Residue replacements in a minibinder directed at pyruvate synthase

The target is pyruvate synthase, possibly a single domain of it, with the sequence: MASLQEIRWHGRGGQGAWTASELLAKAAIQEGKYIQSFPEFGPERMGAPMRAFTRISDEPINLHCSIYTPDIVGVLDPTLLKTVSVADGLAEDGILVINTRETPVKLRKQINLDGRKLWTVPATDIAAKILGRPITSTAMLGAVARASGIIDLKSLEKAVRKRFSVKLAEKNIAVIREAYKEAKSE

The starting binder has 94 residues: SKEVELSPEDMDQLQRLLNGEEPDPDVVEKLDPDIEETVRIVMTNVKTGAKRVIDHKVKKPINTRKMAELLARLARKYNLHITFKTQLRPKKKN

This is the structural model for those sequences.
């Protein structure tokens, strides 16, 4: 079992960064882990950049601070790449997972990752196709599970079944599975 | 530094959401009796550094969609940085 794992999520208000963090936390508790899940809100106008955080550990978590050195970063909105240093503090062996249609090779040319791992997934397209809505949180979780192995896909599916009605849960599980399949690395 | 002061109306709305009022119709999940869920909200005025900390033991599921809307409005209205930290603790350690 890994020690403390820290995840930072980047999105804009309303794009589901809190939902992604919360569902990951709920999935991890089913694996018997200790979890913190915490969005941040600032005084900026709606649509401004926002962050959410998840900590997962085999031991009780006594940390109270923000996550400055994440192991995994998930980016729900690729437009943030030009205005936010999304890889800031990412561990040297850390993983960046970005919602984009672009390939990892092309995207790395646009941002400096210093050899850190890069995964992409067309999360918006997958969510639109299967849910009929561009709500990307479950797709991003599928991609993060594929890229990092931080959480079992079955644990994610179980958390989704507990959260939503049967019909909505089935659609979100299909989103998770498709994103898991379509996530691409270099 | 001073404490963050919310109007009585804003504090009441926050407490109502913390108590599980206004449930999310898309969310059917009930609390797991074998899992303790606690929330800590930290509010910090970005100019003055004034703080407020609210600790809450969750007894009914919180509508996080409405809570996010409220916290975003409070952050703008009172010039705050707000974190909403949830801890989930199982009753037995693996």
């Amino acid at each position: 079992m890994a020690s403390l794992q820290e995840i930072r999520w980047h999105g804009r208000g309303g794009q589901g960064a809190w939902t992604a963090s919360e569902l990951l936390a709920k999935a991890a508790i089913q694996e018997g882990k200790y979890i913190q899940s915490f969005p941040e809100f600032g005084p900026e106008r709606m649509g401004a950049p926002m962050r959410a955080f998840t900590r997962i550990s085999d031991e009780p978590i006594n940390l109270h601070c923000s996550i400055y050195t994440p192991d995994i970063v998930g980016v729900l909105d690729p437009t943030l790449l030009k205005t936010v240093s999304v890889a800031d503090g990412l561990a040297e062996d850390g993983i960046l997972v970005i919602n984009t249609r672009e390939t990892p090779v092309k995207l790395r040319k646009q941002i400096n990752l210093d050899g850190r791992k890069l995964w992409t997934v067309p999360a918006t397209d997958i969510a639109a196709k299967i849910l009929g809505r561009p709500i990307t949180s479950t797709a991003m979780l599928g991609a993060v599970a594929r890229a990092s192995g931080i959480i079992d896909l079955k644990s994610l599916e179980k958390a989704v079944r507990k959260r939503f009605s049967v019909k909505l849960a089935e659609k979100n599980i299909a989103v998770i599975r498709e994103a898991y399949k379509e996530a691409k690395s270099e | 530094s001073k404490e963050v002061e919310l109007s009585p109306e804003d504090m009441d709305q926050l407490q109502r959401l913390l108590n599980g009022e206004e449930p999310d119709p898309d969310v059917v999940e009930k609390l797991d009796p074998d899992i303790e869920e606690t929330v800590r909200i930290v509010m910090t005025n970005v100019k003055t550094g004034a703080k407020r900390v609210i600790d809450h033991k969750v007894k009914k599921p919180i509508n996080t969609r409405k809570m996010a809307e409220l916290l975003a409005r409070l952050a703008r209205k009172y010039n705050l940085h707000i974190t909403f930290k949830t801890q989930l603790r199982p009753k037995k350690k693996n």

The site centres on target strand Y34–F41, which pairs with binder strand 3 through backbone hydrogen bonds. Binder helix 2 covers target W18 and F41, while binder loop 26–29 lies against the target's K162–L168 region. Both the structures and the effects on binding described here are computational predictions, not measurements. Each design is built from, and compared with, the best one so far, called the reference. Replacements always refer to the binder.

1. Q13→E + N94→H increases the binder's predicted affinity for the target. Neither position, in helix 1 and at the C-terminus respectively, holds a steady target contact before or after, and a few contacts elsewhere disappear. The interface therefore does not explain the gain. Both replacements are carried into the new reference.

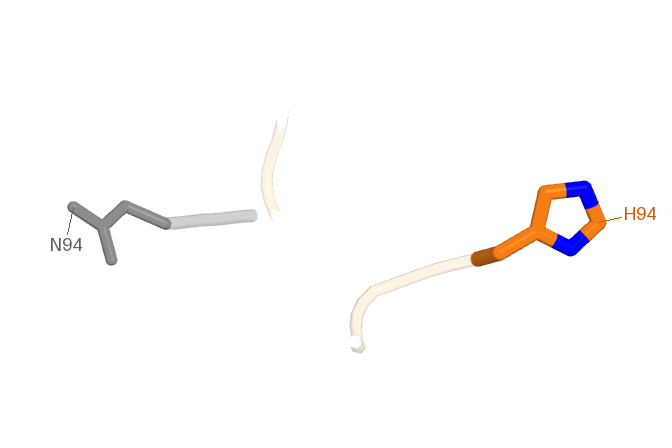
N94→H, with the earlier binder overlaid on the new pose, the old side chain gray and the new orange; target residues, blue in close-ups, are too distant to appear. These views use one predicted model apiece and draw its polar contacts as dashes; the discussion ignores those that don't recur across predictions.

2. With R65→Q + K85→S, the binder is predicted to be looser than the reference. In strand 3, serine still meets target F38 but loses lysine's hydrogen bond to the backbone of target H64. In helix 2, glutamine removes a positive charge near target R133, which should relieve repulsion. The shorter reach at 85 may outweigh that relief, although the two effects are not separated.

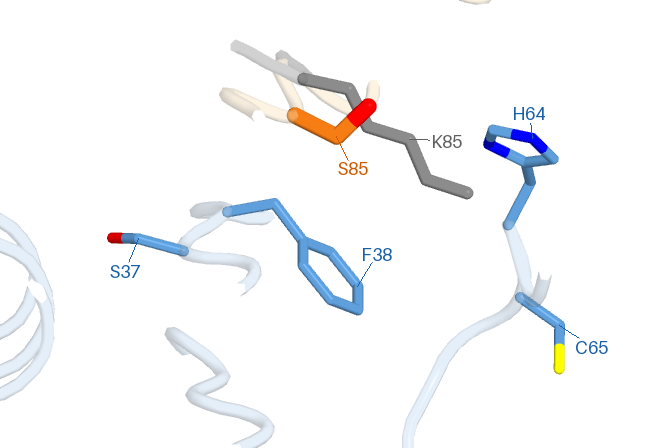
K85→S beside target S37, F38, H64 and C65.

3. With D26→L + V28→D introduced, computed affinity falls. Loop residue 26 gives up its salt bridge to target R133 and its packing against target L168, and now only grazes the surface. Residue 28 keeps its backbone hydrogen bond to target R163 but no longer rests on target F164 and S165. The pair plausibly removes charge where it has a partner and adds it where a nonpolar group fits.

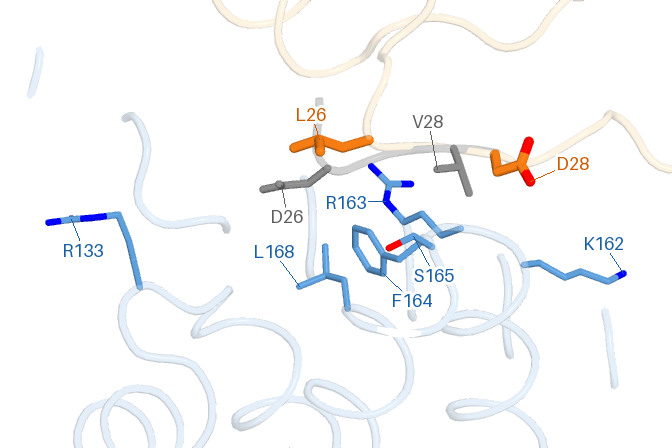
D26→L + V28→D near target R133, R163, F164, S165 and L168.

4. In the model, binding after D26→E + K85→N moves neither up nor down appreciably. Glutamate preserves the loop's salt bridge to target R133 and its contact with target L168. Asparagine stays against target F38 without bonding to target H64, so that hydrogen bond is either dispensable or compensated for here.

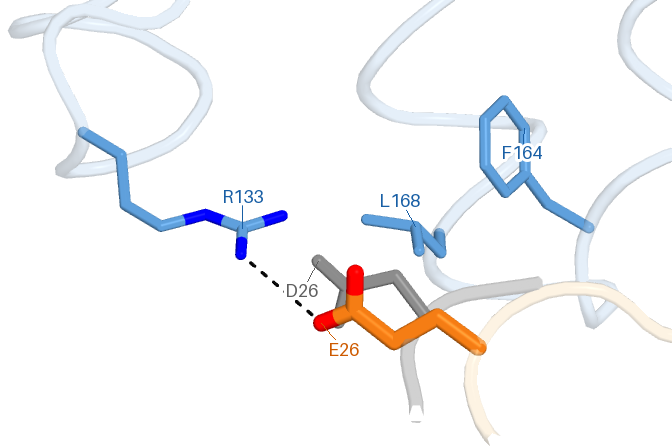
D26→E with target R133, F164 and L168.

5. T64→Y + R65→N produces essentially unaltered binding in the prediction. In helix 2, tyrosine retains the contact with target W18 and also reaches target E22. Asparagine exchanges a like-charge approach to target R133 for a hydrogen bond to target T19. These apparently favorable contacts bring no net benefit, and the reference stands.

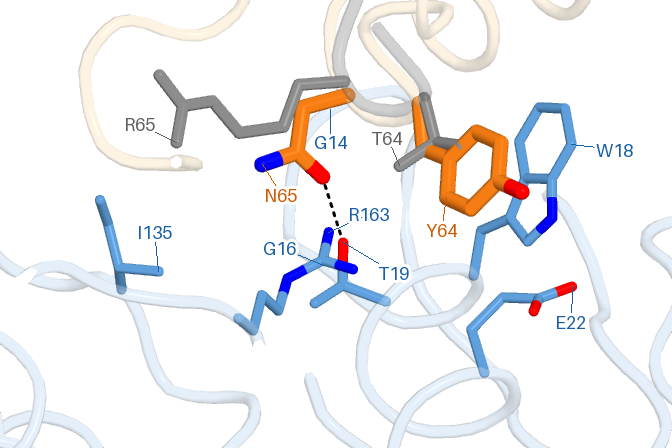
T64→Y + R65→N facing target W18, T19 and E22.

6. Following A68→M + A75→F, modelled binding is reduced. Both alanines lie in helix 2 against target F41. Methionine still touches target W18 and F41, but phenylalanine leaves F41 for target G42 and P43, and the binder loop loses its salt bridge to target R133. Larger side chains may prevent the helix from sitting as closely.

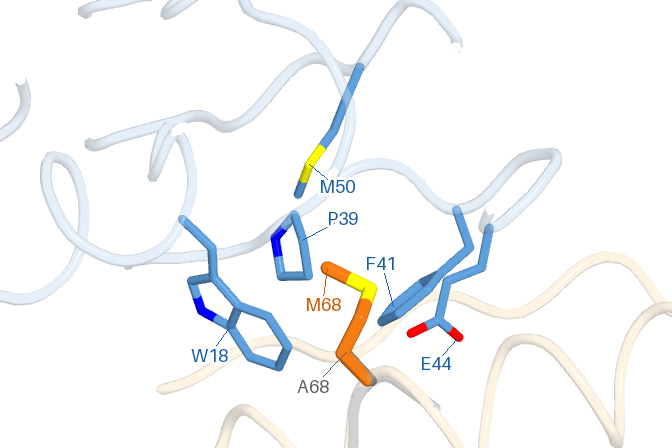
A68→M near target W18, P39 and F41, with the earlier binder overlaid on the new pose.

7. L71→N + H81→I does not noticeably alter the binder's predicted affinity. Asparagine in helix 2 maintains leucine's contact with target F41. Isoleucine in strand 3 lies against target E40 but cannot hydrogen-bond to it as histidine does. Elsewhere, a salt bridge to target K26 forms as the one to target R133 breaks, so gains and losses may cancel.

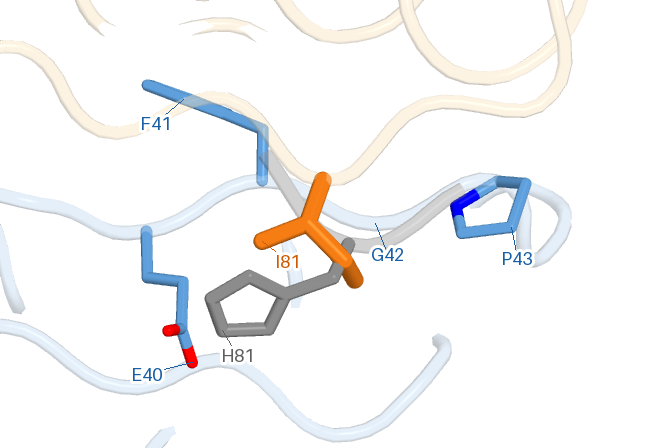
H81→I alongside target E40, F41, G42 and P43.

8. With T64→M + A75→N, the binder is expected to be far looser than the reference. Methionine keeps the contact with target W18, whereas asparagine loses target F41 and retains only G42. The binder loop also lets go of target R133, S165 and L168. As in design 6, enlarging A75 may displace helix 2, though a cost from M64 cannot be excluded.

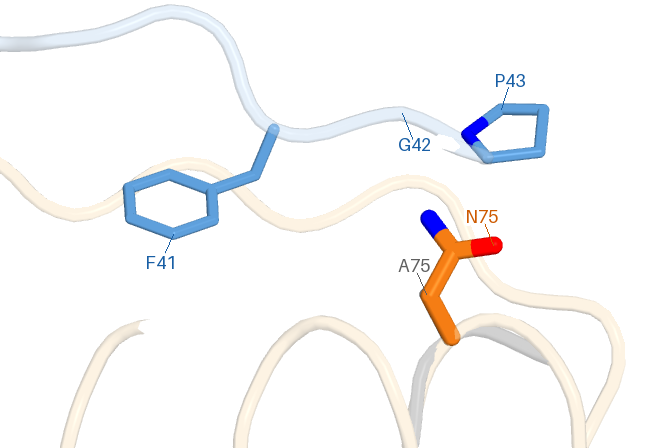
A75→N near target F41, G42 and P43, with the earlier binder overlaid on the new pose.

9. With R76→H + K85→M introduced, predicted affinity rises. Histidine in helix 2 hydrogen-bonds to the backbone of target P43, replacing an arginine that lay against the similarly charged target R45. Methionine trades lysine's hydrogen bond for broader packing across target Q36, F38 and H64, a partly aromatic patch that plausibly suits a long, uncharged side chain. Both replacements enter the reference.

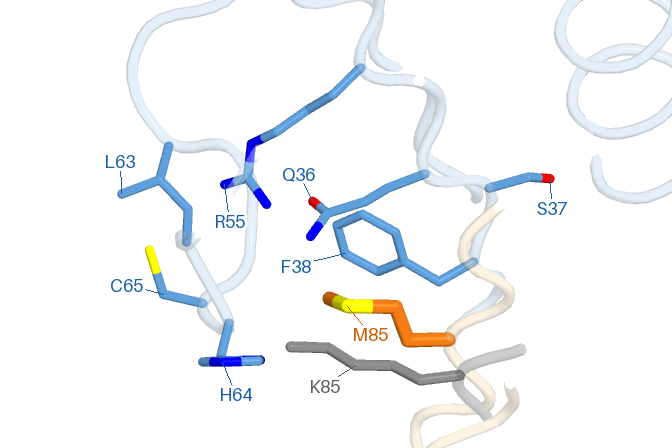
K85→M among target Q36, F38, R55 and H64.

10. According to the model, binding after F84→M + R89→L stays about level. In strand 3, methionine reproduces phenylalanine's packing against target W18 and P39, and the backbone bond to P39 persists, suggesting that a sizeable nonpolar group can stand in for the ring. Leucine loses arginine's contact with target Y34 at no evident net cost.

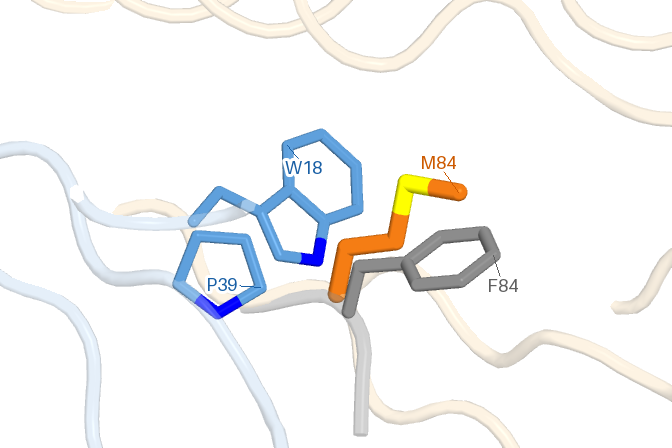
F84→M against target W18 and P39.

11. L80→Y + Q87→L produces weaker predicted binding. Both sit in strand 3, where residue 80 only brushes target F41–P43 in either form. Leucine at 87 still touches target Q36 but cannot supply glutamine's hydrogen bond, and binder I82 loses its packing against target F41. The missing polar partner is a plausible cause, as is disturbance from the bulkier tyrosine.

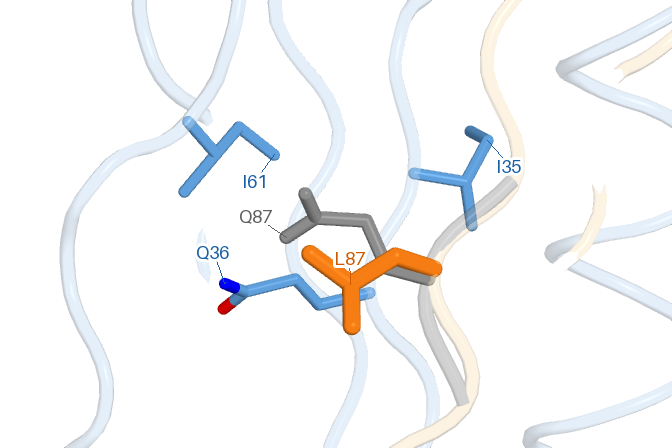
Q87→L beside target I35, Q36 and I61.

12. Following A72→S + H76→R, computed binding is essentially unaltered. Residue 72 in helix 2 remains at the fringe of target F41. The restored arginine rests on target P43 and E44 instead of hydrogen-bonding to the backbone. Histidine thus seems dispensable, which points toward M85 as the likelier source of the gain in design 9. The reference keeps H76.

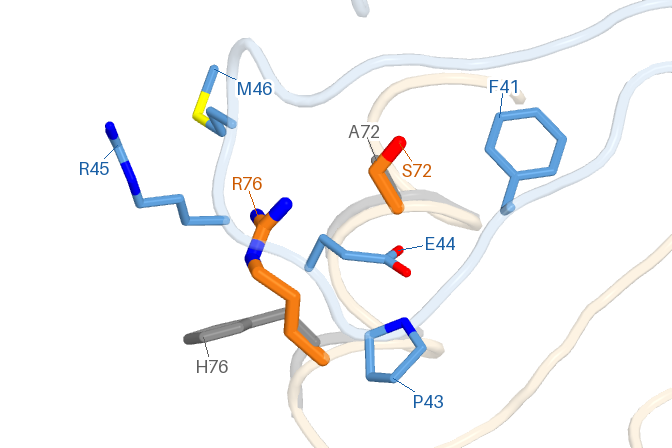
A72→S + H76→R near target F41, P43, E44 and R45.

13. D26→E + T83→I increases the binder's modelled affinity. In the reference, D26 now only skims the target; the longer glutamate regains the salt bridge to target R133 and packs against target L168. In strand 3, residue 83 shifts from target E40 to F38, placing a nonpolar, strand-favoring side chain on the ring that binder M85 also touches. Either may contribute, and both are carried forward.

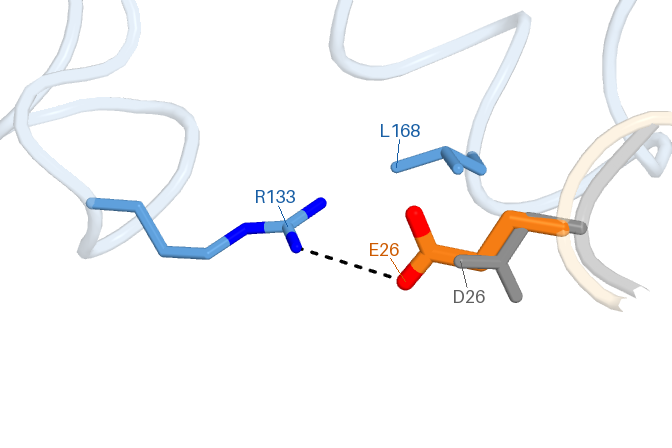
D26→E with target R133 and L168.

14. With E26→D + H76→R, the binder is predicted to be on par with the reference. Aspartate keeps target L168 but loses the bridge to target R133, and arginine again exchanges the backbone hydrogen bond for packing on target P43 and E44. Since both reversions are tolerated, I83 and M85 together appear sufficient to sustain the gains of designs 9 and 13. The reference is unchanged.

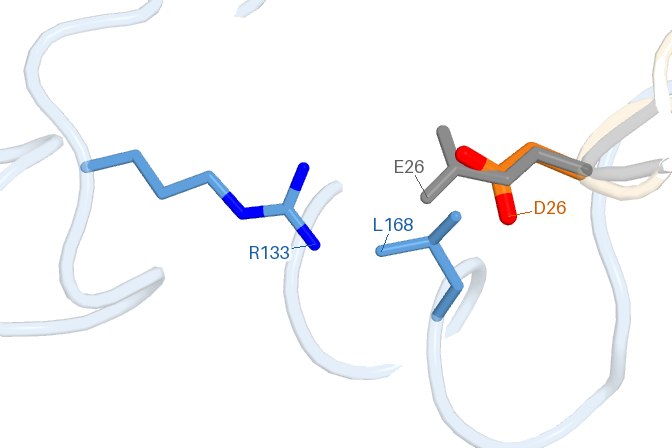
E26→D with target R133 and L168.

15. With L71→P + A72→M introduced, predicted affinity falls sharply. Proline still touches target F41, and methionine packs against target F41 and M46 where alanine scarcely reached, yet binder A68 loses its hold on that ring. Proline lacks the amide hydrogen needed within a helix and may distort helix 2; crowding by methionine is also possible.

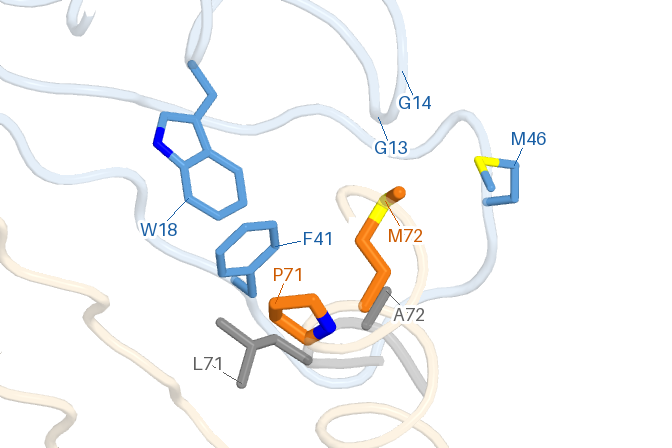
L71→P + A72→M near target W18, F41 and M46.

16. In the model, binding after A72→S + L88→Y shows no clear movement. Serine again only grazes target F41. In strand 3, tyrosine keeps leucine's contacts with target A25, K26, I29 and I35, including the backbone bond to I35, so this largely nonpolar patch seems to accept a ring. Binder T64 loses target E22, and binder P90 loses target I29, without a net penalty.

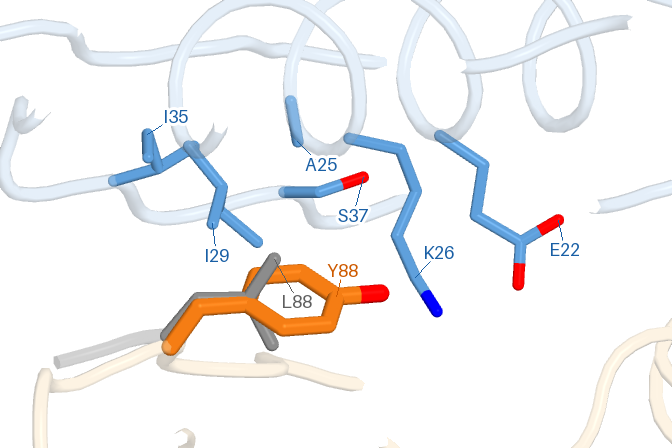
L88→Y among target A25, K26, I29 and I35.

17. F84→T + M85→I produces much weaker computed binding. Isoleucine retains methionine's partners, target Q36, F38 and H64. Threonine preserves the backbone pairing and contact with target P39 but no longer reaches target W18. Because methionine at 84 keeps that contact and is tolerated in design 10, uncovering the tryptophan is a reasonable explanation, although branching at 85 may also matter.

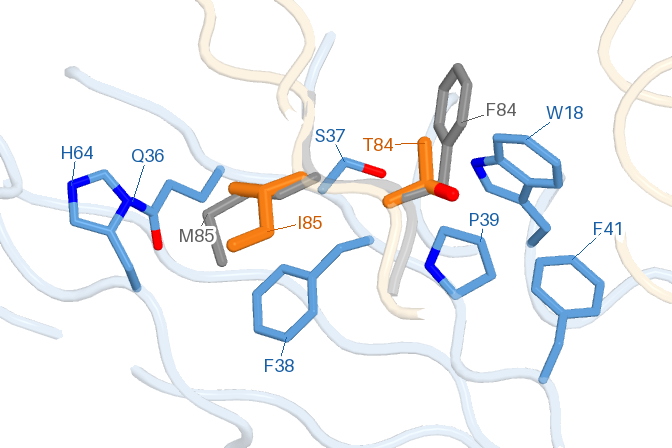
F84→T + M85→I facing target W18, Q36, F38, P39 and H64.

18. Following T38→L + T64→Y, predicted binding is greatly reduced. Residue 38 in strand 1 has no steady target contact in either form. Tyrosine at 64 stays on target W18 but loses threonine's packing and hydrogen bond with target E22. However, design 5 tolerates this tyrosine and design 16 tolerates the same losses, so the contacts do not account for the drop. An effect of L38 on the binder's own fold is possible but untested.

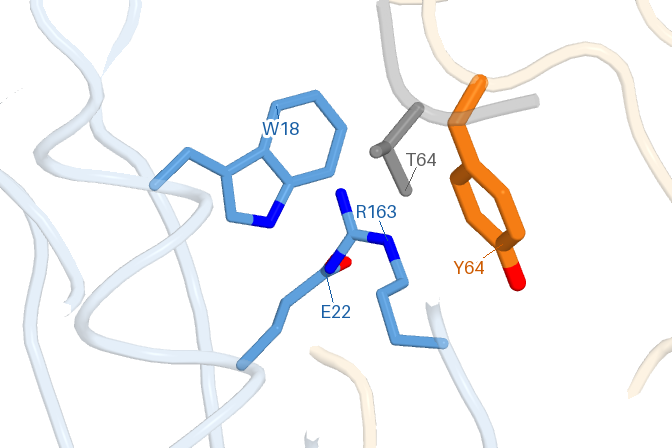
T64→Y near target W18, E22 and R163.

The best design overall is design 13, which is predicted to bind far better than the starting binder and has a confidently modelled interface. It carries Q13→E + D26→E + R76→H + T83→I + K85→M + N94→H, giving the sequence: SKEVELSPEDMDELQRLLNGEEPDPEVVEKLDPDIEETVRIVMTNVKTGAKRVIDHKVKKPINTRKMAELLARLAHKYNLHIIFMTQLRPKKKH

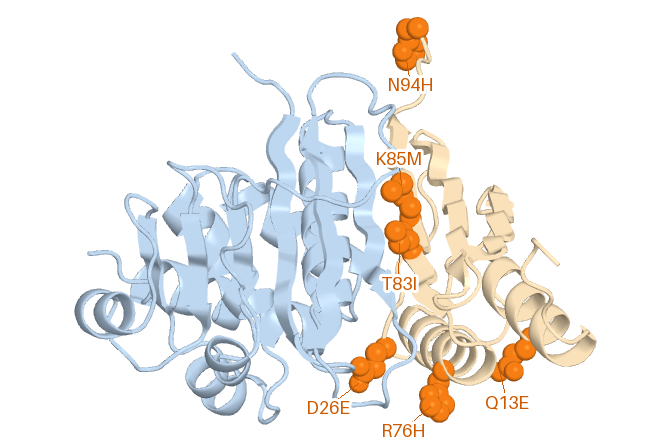
The final complex, with the target pale blue, the binder pale orange and side chains that differ from the start as orange spheres.

Against this target, the predictions favor a binder strand whose residues 82, 84, 86 and 88 pair with the backbone of target F41, P39, S37 and I35. Along it, they favor a large nonpolar residue at 84, phenylalanine or methionine, to reach target W18, and isoleucine at 83 with methionine at 85 around target F38. The best designs retain a hydrogen-bonding glutamine at 87 for target Q36, while position 88 accepts leucine or tyrosine.

Beside the strand, the predictions favor an intact helix 2 over target W18 and F41, with alanines at 68 and 75 and threonine as the safest choice at 64; histidine and arginine both serve at 76. The binder loop fares best with an acidic residue at 26, near target R133, and valine at 28 against target F164. Bulk at 68 and 75, proline at 71, a short polar residue at 84 and exchanging the loop's acidic and nonpolar positions all accompany weaker predicted binding and are best avoided, with the caution that each is inferred from paired replacements.